Side-chain edits in a minibinder against peptidyl-tRNA hydrolase

The target was an animal peptidyl-tRNA hydrolase, or a domain of it, with the sequence: MVFVVNMELSMGPGKIAAQVGHAAIGLYQLMQEKPSQRDLLNQWDEQGAKKVVLQGSNTDQLLELHALALSLELPTYLVQDAGRTQVPAGSHTVLAIMGEEEIVNQVTGQLKLLN

The starting binder had the sequence: SREARRQRREVARIARRLVAAAPGLDDDELEALEISATYFGLLVVSVKVAKAEGDEARAADLRRRLRKLGGAMRRRFKAPGLAREIEANIASVN

Here is the predicted structure of the unmutated complex.
């Protein structure tokens, strides 16, 4: 499971951690609802539930990567924050993507690890 | 501003034409197409703006990204009308 963090929002480490957690839960629930995605989710879980956190430059990049992931038929979830802390309401904070590594790399392969 | 509102209306018009060109999608596919078509429309307008400003490097980068998204959309949604609309929009900004 890959996460793209919106670095433009200047979120502190605790907020980033919470938003990544939200993205992971949201994508997990979405994939469980679809029988065709449940096998991929179970395989990922059996292999140690690997999570990779990447830097996204800004909101526009997250929106573009989200559109591309949808068009590549990759399971994906885009978090919008309620605006309670640090970021405006409706901010796009984290994009989560699941899928075969070579296909996911077409979306996120150019991005750097978070720190 | 009036220019920003005009640009948003053009993005919406492009997106509506793309969605209309792929009839018979289920709710999940329709949602995916609506999101992708909106961002595709944004890229089209952004290329036009970059070209009008004489920013050739930005226009070339945006066209590359437009072709990448358009290609993925054609493969996912597999509608001849949609494919024609995608190619027409890409050609309009070459």
């Amino acid at each position: 499971m890959v996460f793209v963090v919106n670095m433009e929002l200047s979120m502190g480490p605790g907020k980033i951690a919470a938003q990544v957690g939200h993205a992971a839960i949201g994508l997990y629930q979405l994939m469980q609802e679809k029988p065709s995605q449940r096998d991929l989710l179970n395989q990922w879980d059996e292999q140690g539930a690997k999570k990779v956190v990447l830097q996204g430059s800004n909101t526009d990049q997250l929106l573009e990567l989200h559109a591309l992931a949808l068009s590549l038929e990759l399971p994906t979830y885009l978090v919008q924050d309620a605006g309670r802390t640090q970021v405006p309401a409706g901010s796009h904070t984290v994009l989560a993507i699941m899928g075969e590594e070579e296909i996911v790399n077409q979306v996120t392969g150019q991005l750097k690890l978070l720190n | 501003s009036r220019e920003a509102r005009r640009q948003r209306r053009e993005v919406a018009r492009i997106a509506r034409r793309l969605v209309a060109a792929a009839p018979g999608l289920d709710d999940d596919e329709l949602e995916a197409l609506e999101i992708s078509a909106t961002y595709f429309g944004l890229l089209v307008v952004s290329v036009k703006v970059a070209k009008a400003e004489g920013d050739e490097a930005r226009a070339a980068d945006l066209r590359r990204r437009l072709r990448k998204l358009g290609g993925a959309m054609r493969r996912r949604f597999k509608a001849p009308g949609l494919a024609r609309e995608i190619e027409a929009n890409i050609a309009s900004v070459n």

All structures and binding effects reported here were predicted by a model, and none was measured in the laboratory.

The first variant, S36→I/A72→N, was far more likely to bind than the starting design, by the model, and became the incumbent. In binder helix 2, S36 had hydrogen-bonded to target S71 and the backbone of A67, whereas I36 lay against target L70 and S71. In helix 3, N72 kept the alanine's contacts with target S71 and L72 and added a hydrogen bond to S71. Together the edits plausibly covered an exposed leucine while still giving the serine a polar partner. This apparently outweighed small losses at binder A32, Y39 and R65.

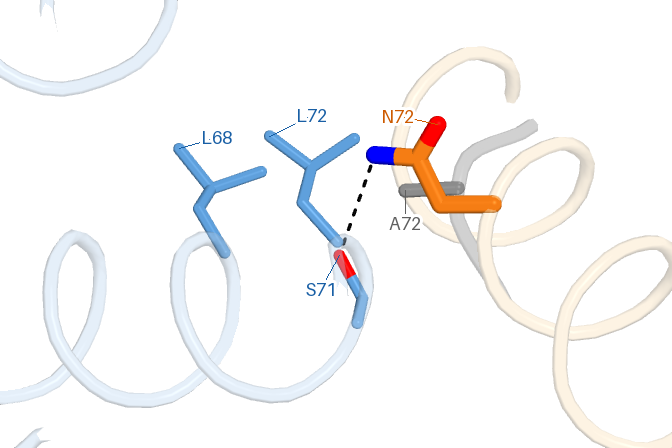
A72→N beside target L68, S71 and L72, with the old side chain gray, the new one orange and target residues blue. Throughout, dashed lines are the polar contacts of just the one model drawn; the text follows the consensus of the predictions, so the two can differ.

Y39→F/R76→L made binding much less likely in the model and was discarded. F39 touched target L63, E64 and A67, just as the tyrosine had. In helix 3, however, L76 reached only target E73, losing the arginine's contact with S71 and its hydrogen bond to the L70 backbone. Binder N72 also slipped off target L72. Removing a positive charge beside a glutamate may have been the main cost.

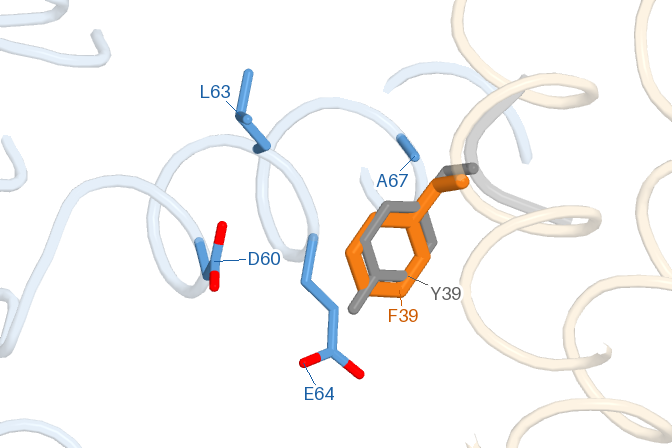
Y39→F with target D60, L63, E64 and A67.

With Y39→W/R76→K, the predicted likelihood of binding rose, and both edits were carried forward. The larger ring of W39 added target D60 to the tyrosine's contacts. K76 stayed against target S71 and E73 and preserved the positive charge. It lacked the arginine's backbone hydrogen bond, which suggested that this bond was dispensable.

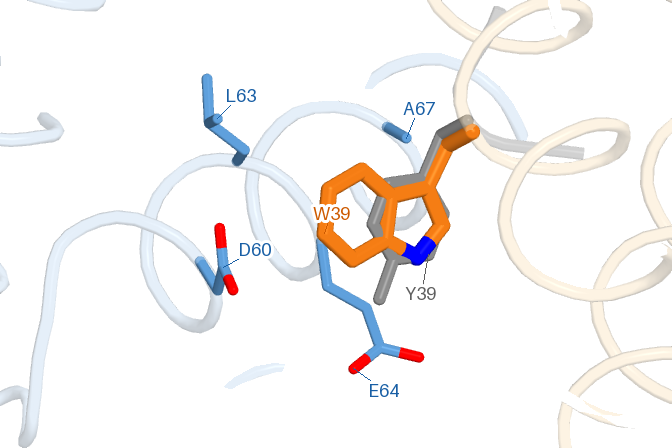
Y39→W with target D60, L63, E64 and A67.

The model rated R65→K/K76→L far less likely to bind than the incumbent, which was kept. No reliable binding position emerged, so new contacts could not be read. R65, in helix 3, had formed a salt bridge with target E64. Lysine retains the charge but is shorter and offers fewer hydrogen bonds, while L76 again removed the charge near target E73.

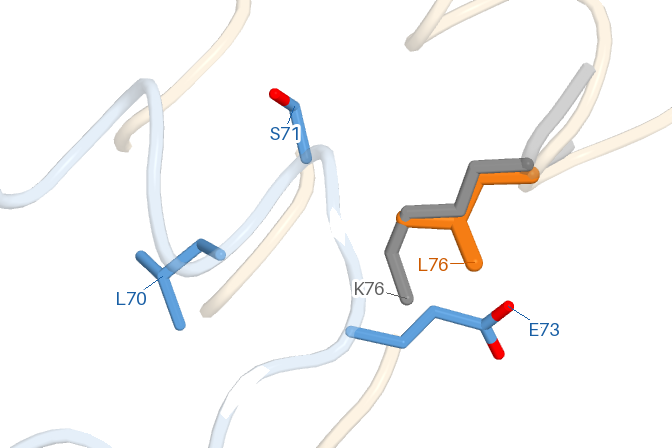
K76→L overlaid on the site formed by target L70, S71 and E73.

I35→N/W39→Y/K68→W was predicted to be much less likely to bind and was dropped. In helix 2, I35 had rested on target H66 and L70, but polar N35 touched only L70. Y39 hydrogen-bonded to target E64 yet gave up D60 and L63. In helix 3, W68 exchanged the lysine's faint contact with target Q106 for one with target L68, and binder N72 left target L72. The new contacts seemingly did not repay the lost nonpolar coverage.

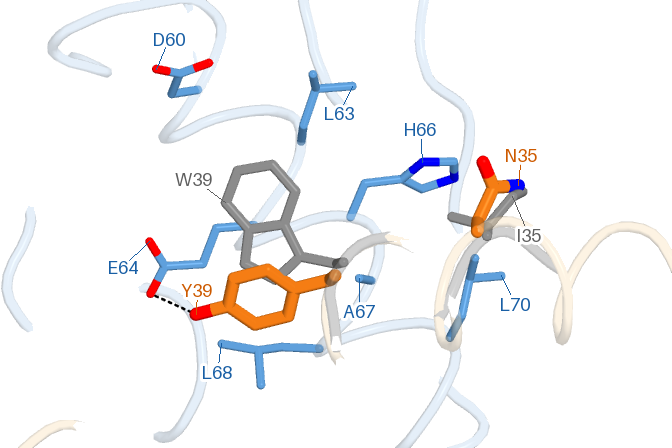
W39→Y and I35→N with target D60, L63, E64, H66, A67, L68 and L70.

For I36→T/R65→F, the modelled chance of binding fell sharply, and the incumbent stood. The model could not place this binder with confidence. Threonine offered less nonpolar surface where I36 had covered target A67, L70 and S71, and phenylalanine could not form the salt bridge to target E64. Either change could have been responsible.

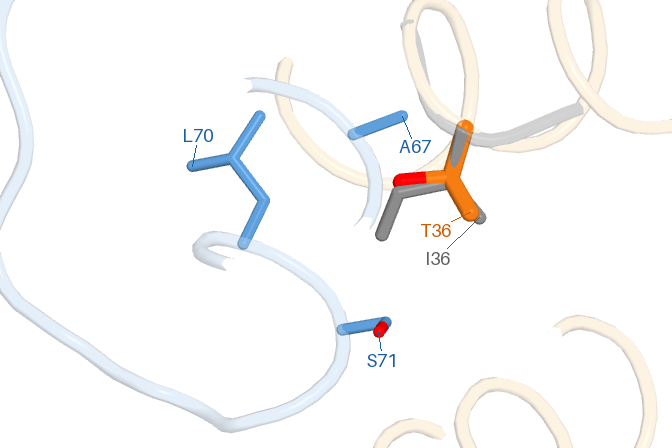
I36→T, superimposed on the earlier design's pose, with target A67, L70 and S71.

L69→W/N72→Q was also far less likely to bind, by the model, and was set aside. Its position on the target was unresolved. L69, in helix 3, had leaned on target L68, where tryptophan may have been too bulky. Glutamine kept the amide of N72, but its extra carbon may have moved that group out of register with target S71.

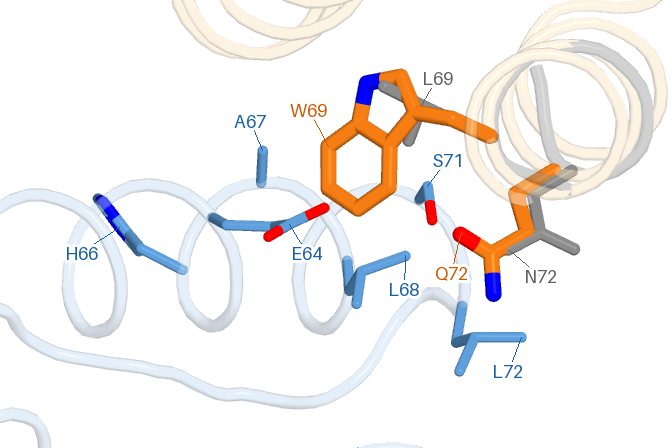
N72→Q and L69→W, superimposed on the earlier pose, near target E64, A67, L68, S71 and L72.

Three edits in helix 2, D28→E/I36→H/W39→H, greatly lowered the predicted likelihood of binding and were not retained. No dependable complex was obtained. E28 lengthened the side chain that had formed a salt bridge with target K34. The histidines put polar rings in place of I36, beside target L70, and W39, beside target L63, probably weakening the nonpolar contact.

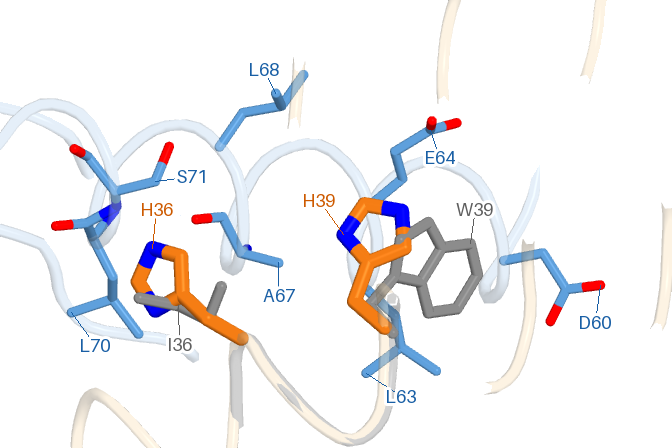
W39→H and I36→H, superimposed on the earlier pose, near target L63, E64, A67, L70 and S71.

L43→P/N72→F left the binder much less likely to bind in the prediction, so the incumbent remained. The docking was again uncertain. L43 had only grazed target E64, but proline could have distorted helix 2 regardless of contacts. F72 added bulk and had no side-chain group to hydrogen-bond with target S71.

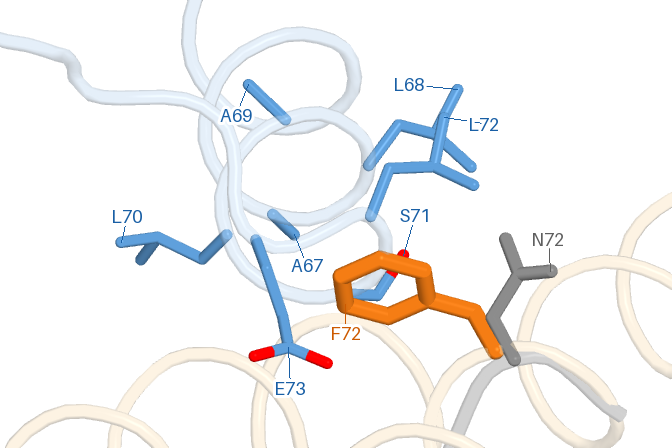
N72→F, superimposed on the earlier pose, near target L68, S71, L72 and E73.

The model gave R65→A/K68→N/K76→M a far lower chance of binding, and it was discarded. No trustworthy arrangement was found. The edits stripped three positive charges from helix 3, including those facing target E64 and E73. K68 had only brushed target Q106, so the other two losses seemed the likelier causes.

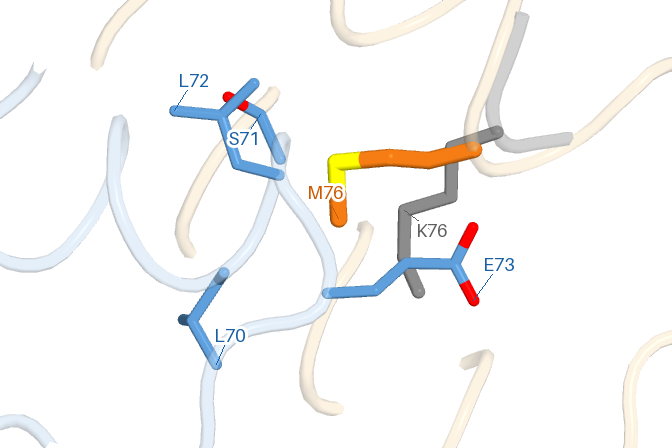
K76→M, superimposed on the earlier pose, with target L70, S71, L72 and E73.

A32→T/I35→E/L69→F proved much less likely to bind in the model and was not adopted. Its contacts could not be assigned reliably. E35 introduced a charge where isoleucine had covered target H66 and L70, a probable mismatch with the leucine. T32 and F69 also enlarged side chains that had lain near target L70 and L68, respectively.

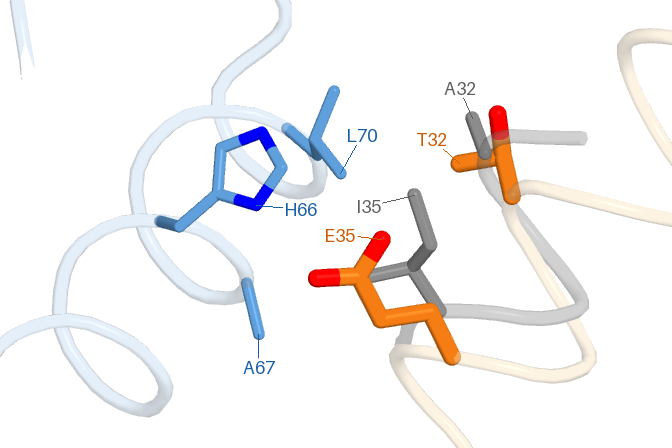
I35→E and A32→T with target H66, A67 and L70.

With R65→K/K76→M, predicted binding became far less likely, and the incumbent was unchanged. The binder had no well-defined placement. Methionine is long and flexible like lysine but uncharged, so shape alone may not have sufficed near target E73. The accompanying change to the salt-bridge partner of target E64 prevented a firm attribution.

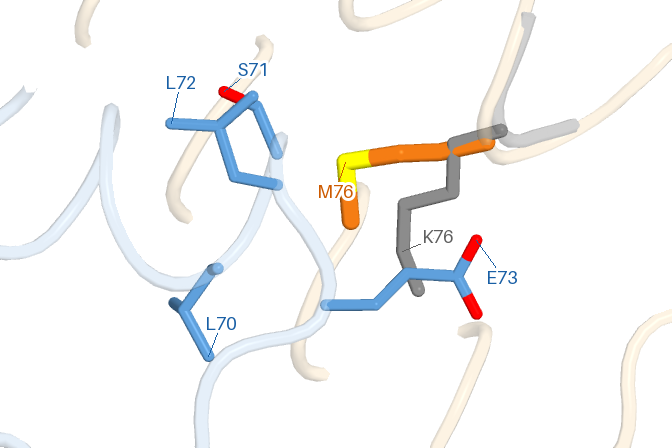
K76→M, superimposed on the earlier pose, beside target S71 and E73.

D28→L/R65→K/K76→I was likewise much less likely to bind, by the model, and was dropped. No convincing pose resulted. L28 could not pair with target K34, and I76 put a branched nonpolar group near target E73. Because R65→K had always accompanied a loss of charge at position 76, its own effect remained unknown.

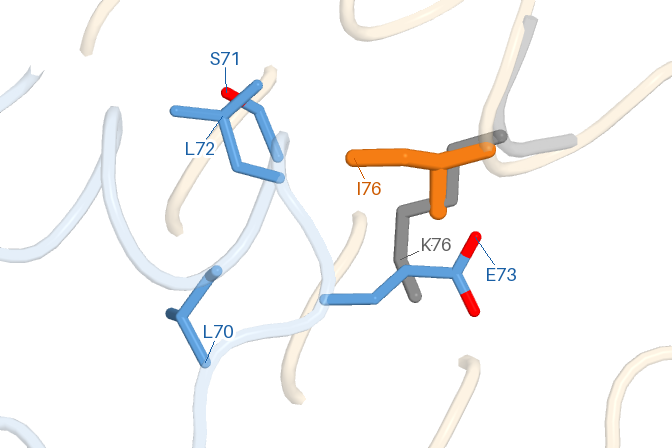
K76→I, superimposed on the earlier pose, with target L70, S71, L72 and E73.

W39→Q/L43→F/A91→R was more likely to bind, by the model, and became the incumbent. Q39 kept the tryptophan's contacts with target E64 and A67 but released D60 and L63, showing that a large ring was not required there. One helical turn away, F43 settled against target E64, which leucine had only skimmed, and binder I35 gained contact with target A67. Position 91, in helix 4, made no consistent contact before or after. Closer packing by F43 and I35 may explain the gain, though no edit was isolated.

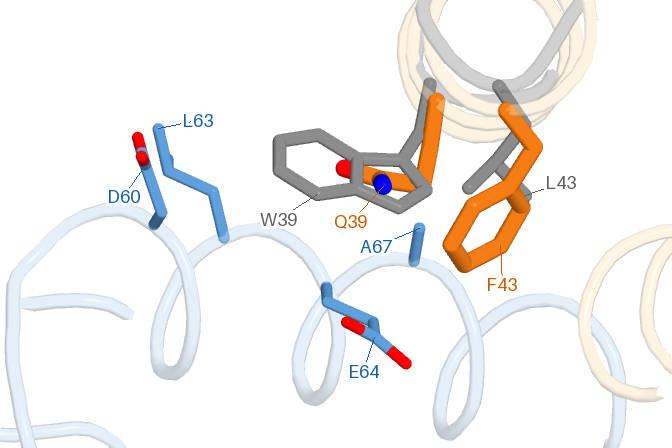
W39→Q and L43→F with target D60, L63, E64 and A67.

Against this incumbent, I36→L/Q39→M/R65→N was predicted to be far less likely to bind and was discarded. The model did not settle on a binding position. L36 changed the branching of the side chain touching target L70 and S71, and M39 removed the amide near target E64. N65 was short and neutral, making the loss of the salt bridge to E64 a plausible cause.

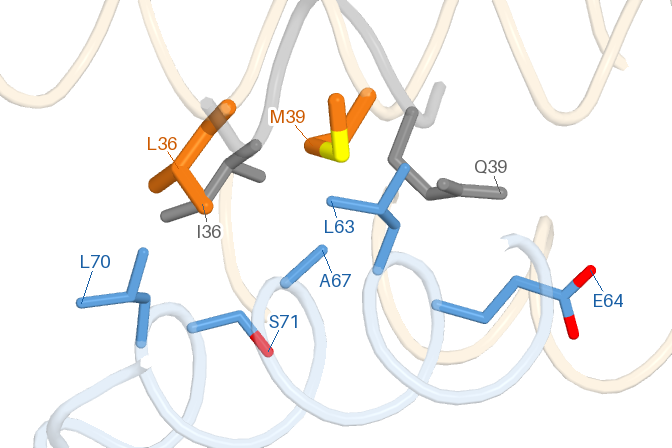
I36→L and Q39→M, superimposed on the earlier pose, with target L63, E64, A67, L70 and S71.

A32→Y/L69→K/K76→T sharply reduced the modelled likelihood of binding and was not kept. The binder adopted a different pose. Y32 met target Q110, whereas the alanine had sat loosely by target L70. K69 traded light contacts with target A67, L68 and S71 for a salt bridge to E64, while T76 lost target S71 and E73. The new salt bridge apparently did not compensate for leaving the original arrangement.

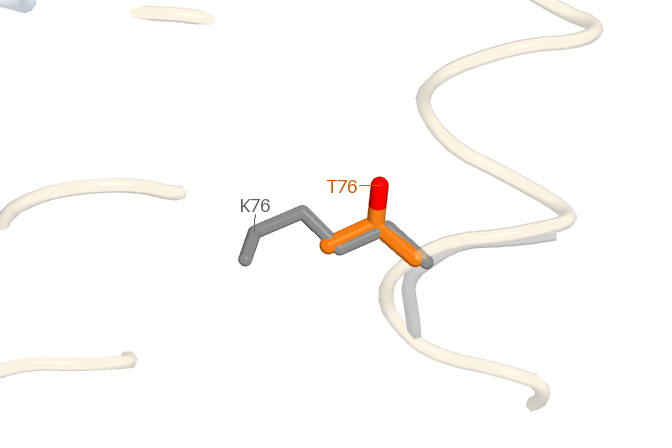
K76→T with the old binder superimposed on the new pose, where no target residue was near enough to draw.

The best design was the W39→Q/L43→F/A91→R variant, which also carried I36, N72 and K76. By the model, it was far more likely to bind than the start, and its interface was predicted with confidence. Its sequence was: SREARRQRREVARIARRLVAAAPGLDDDELEALEIIATQFGLFVVSVKVAKAEGDEARAADLRRRLRKLGGNMRRKFKAPGLAREIEANIRSVN

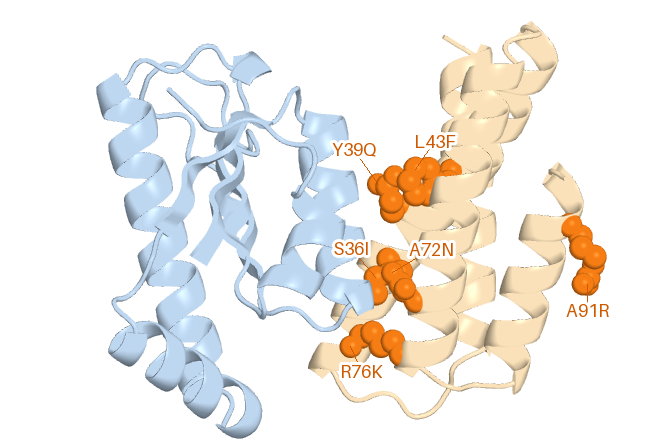
The final complex, with the target pale blue, the binder pale orange and side chains that differ from the start as orange spheres.

Overall, the predictions favored two binder helices lying along the target's helical stretch from E64 to L72, with a nonpolar center and complementary charges around it. Binder I35 and I36 covered target L70, and N72 supplied a short hydrogen-bonding partner for target S71. Target E64 was met by binder Q39, F43 and the salt bridge from R65. A positive side chain at position 76 faced target E73, binder D28 paired with target K34, and binder K68 hydrogen-bonded to target Q106. The predictions disfavored variants with a neutral residue at 76, a replacement for R65, polar groups at 35 or in place of I36, larger residues at 32, 69 or 72, or proline in helix 2. Since every variant combined edits, these preferences are inferences from recurring patterns.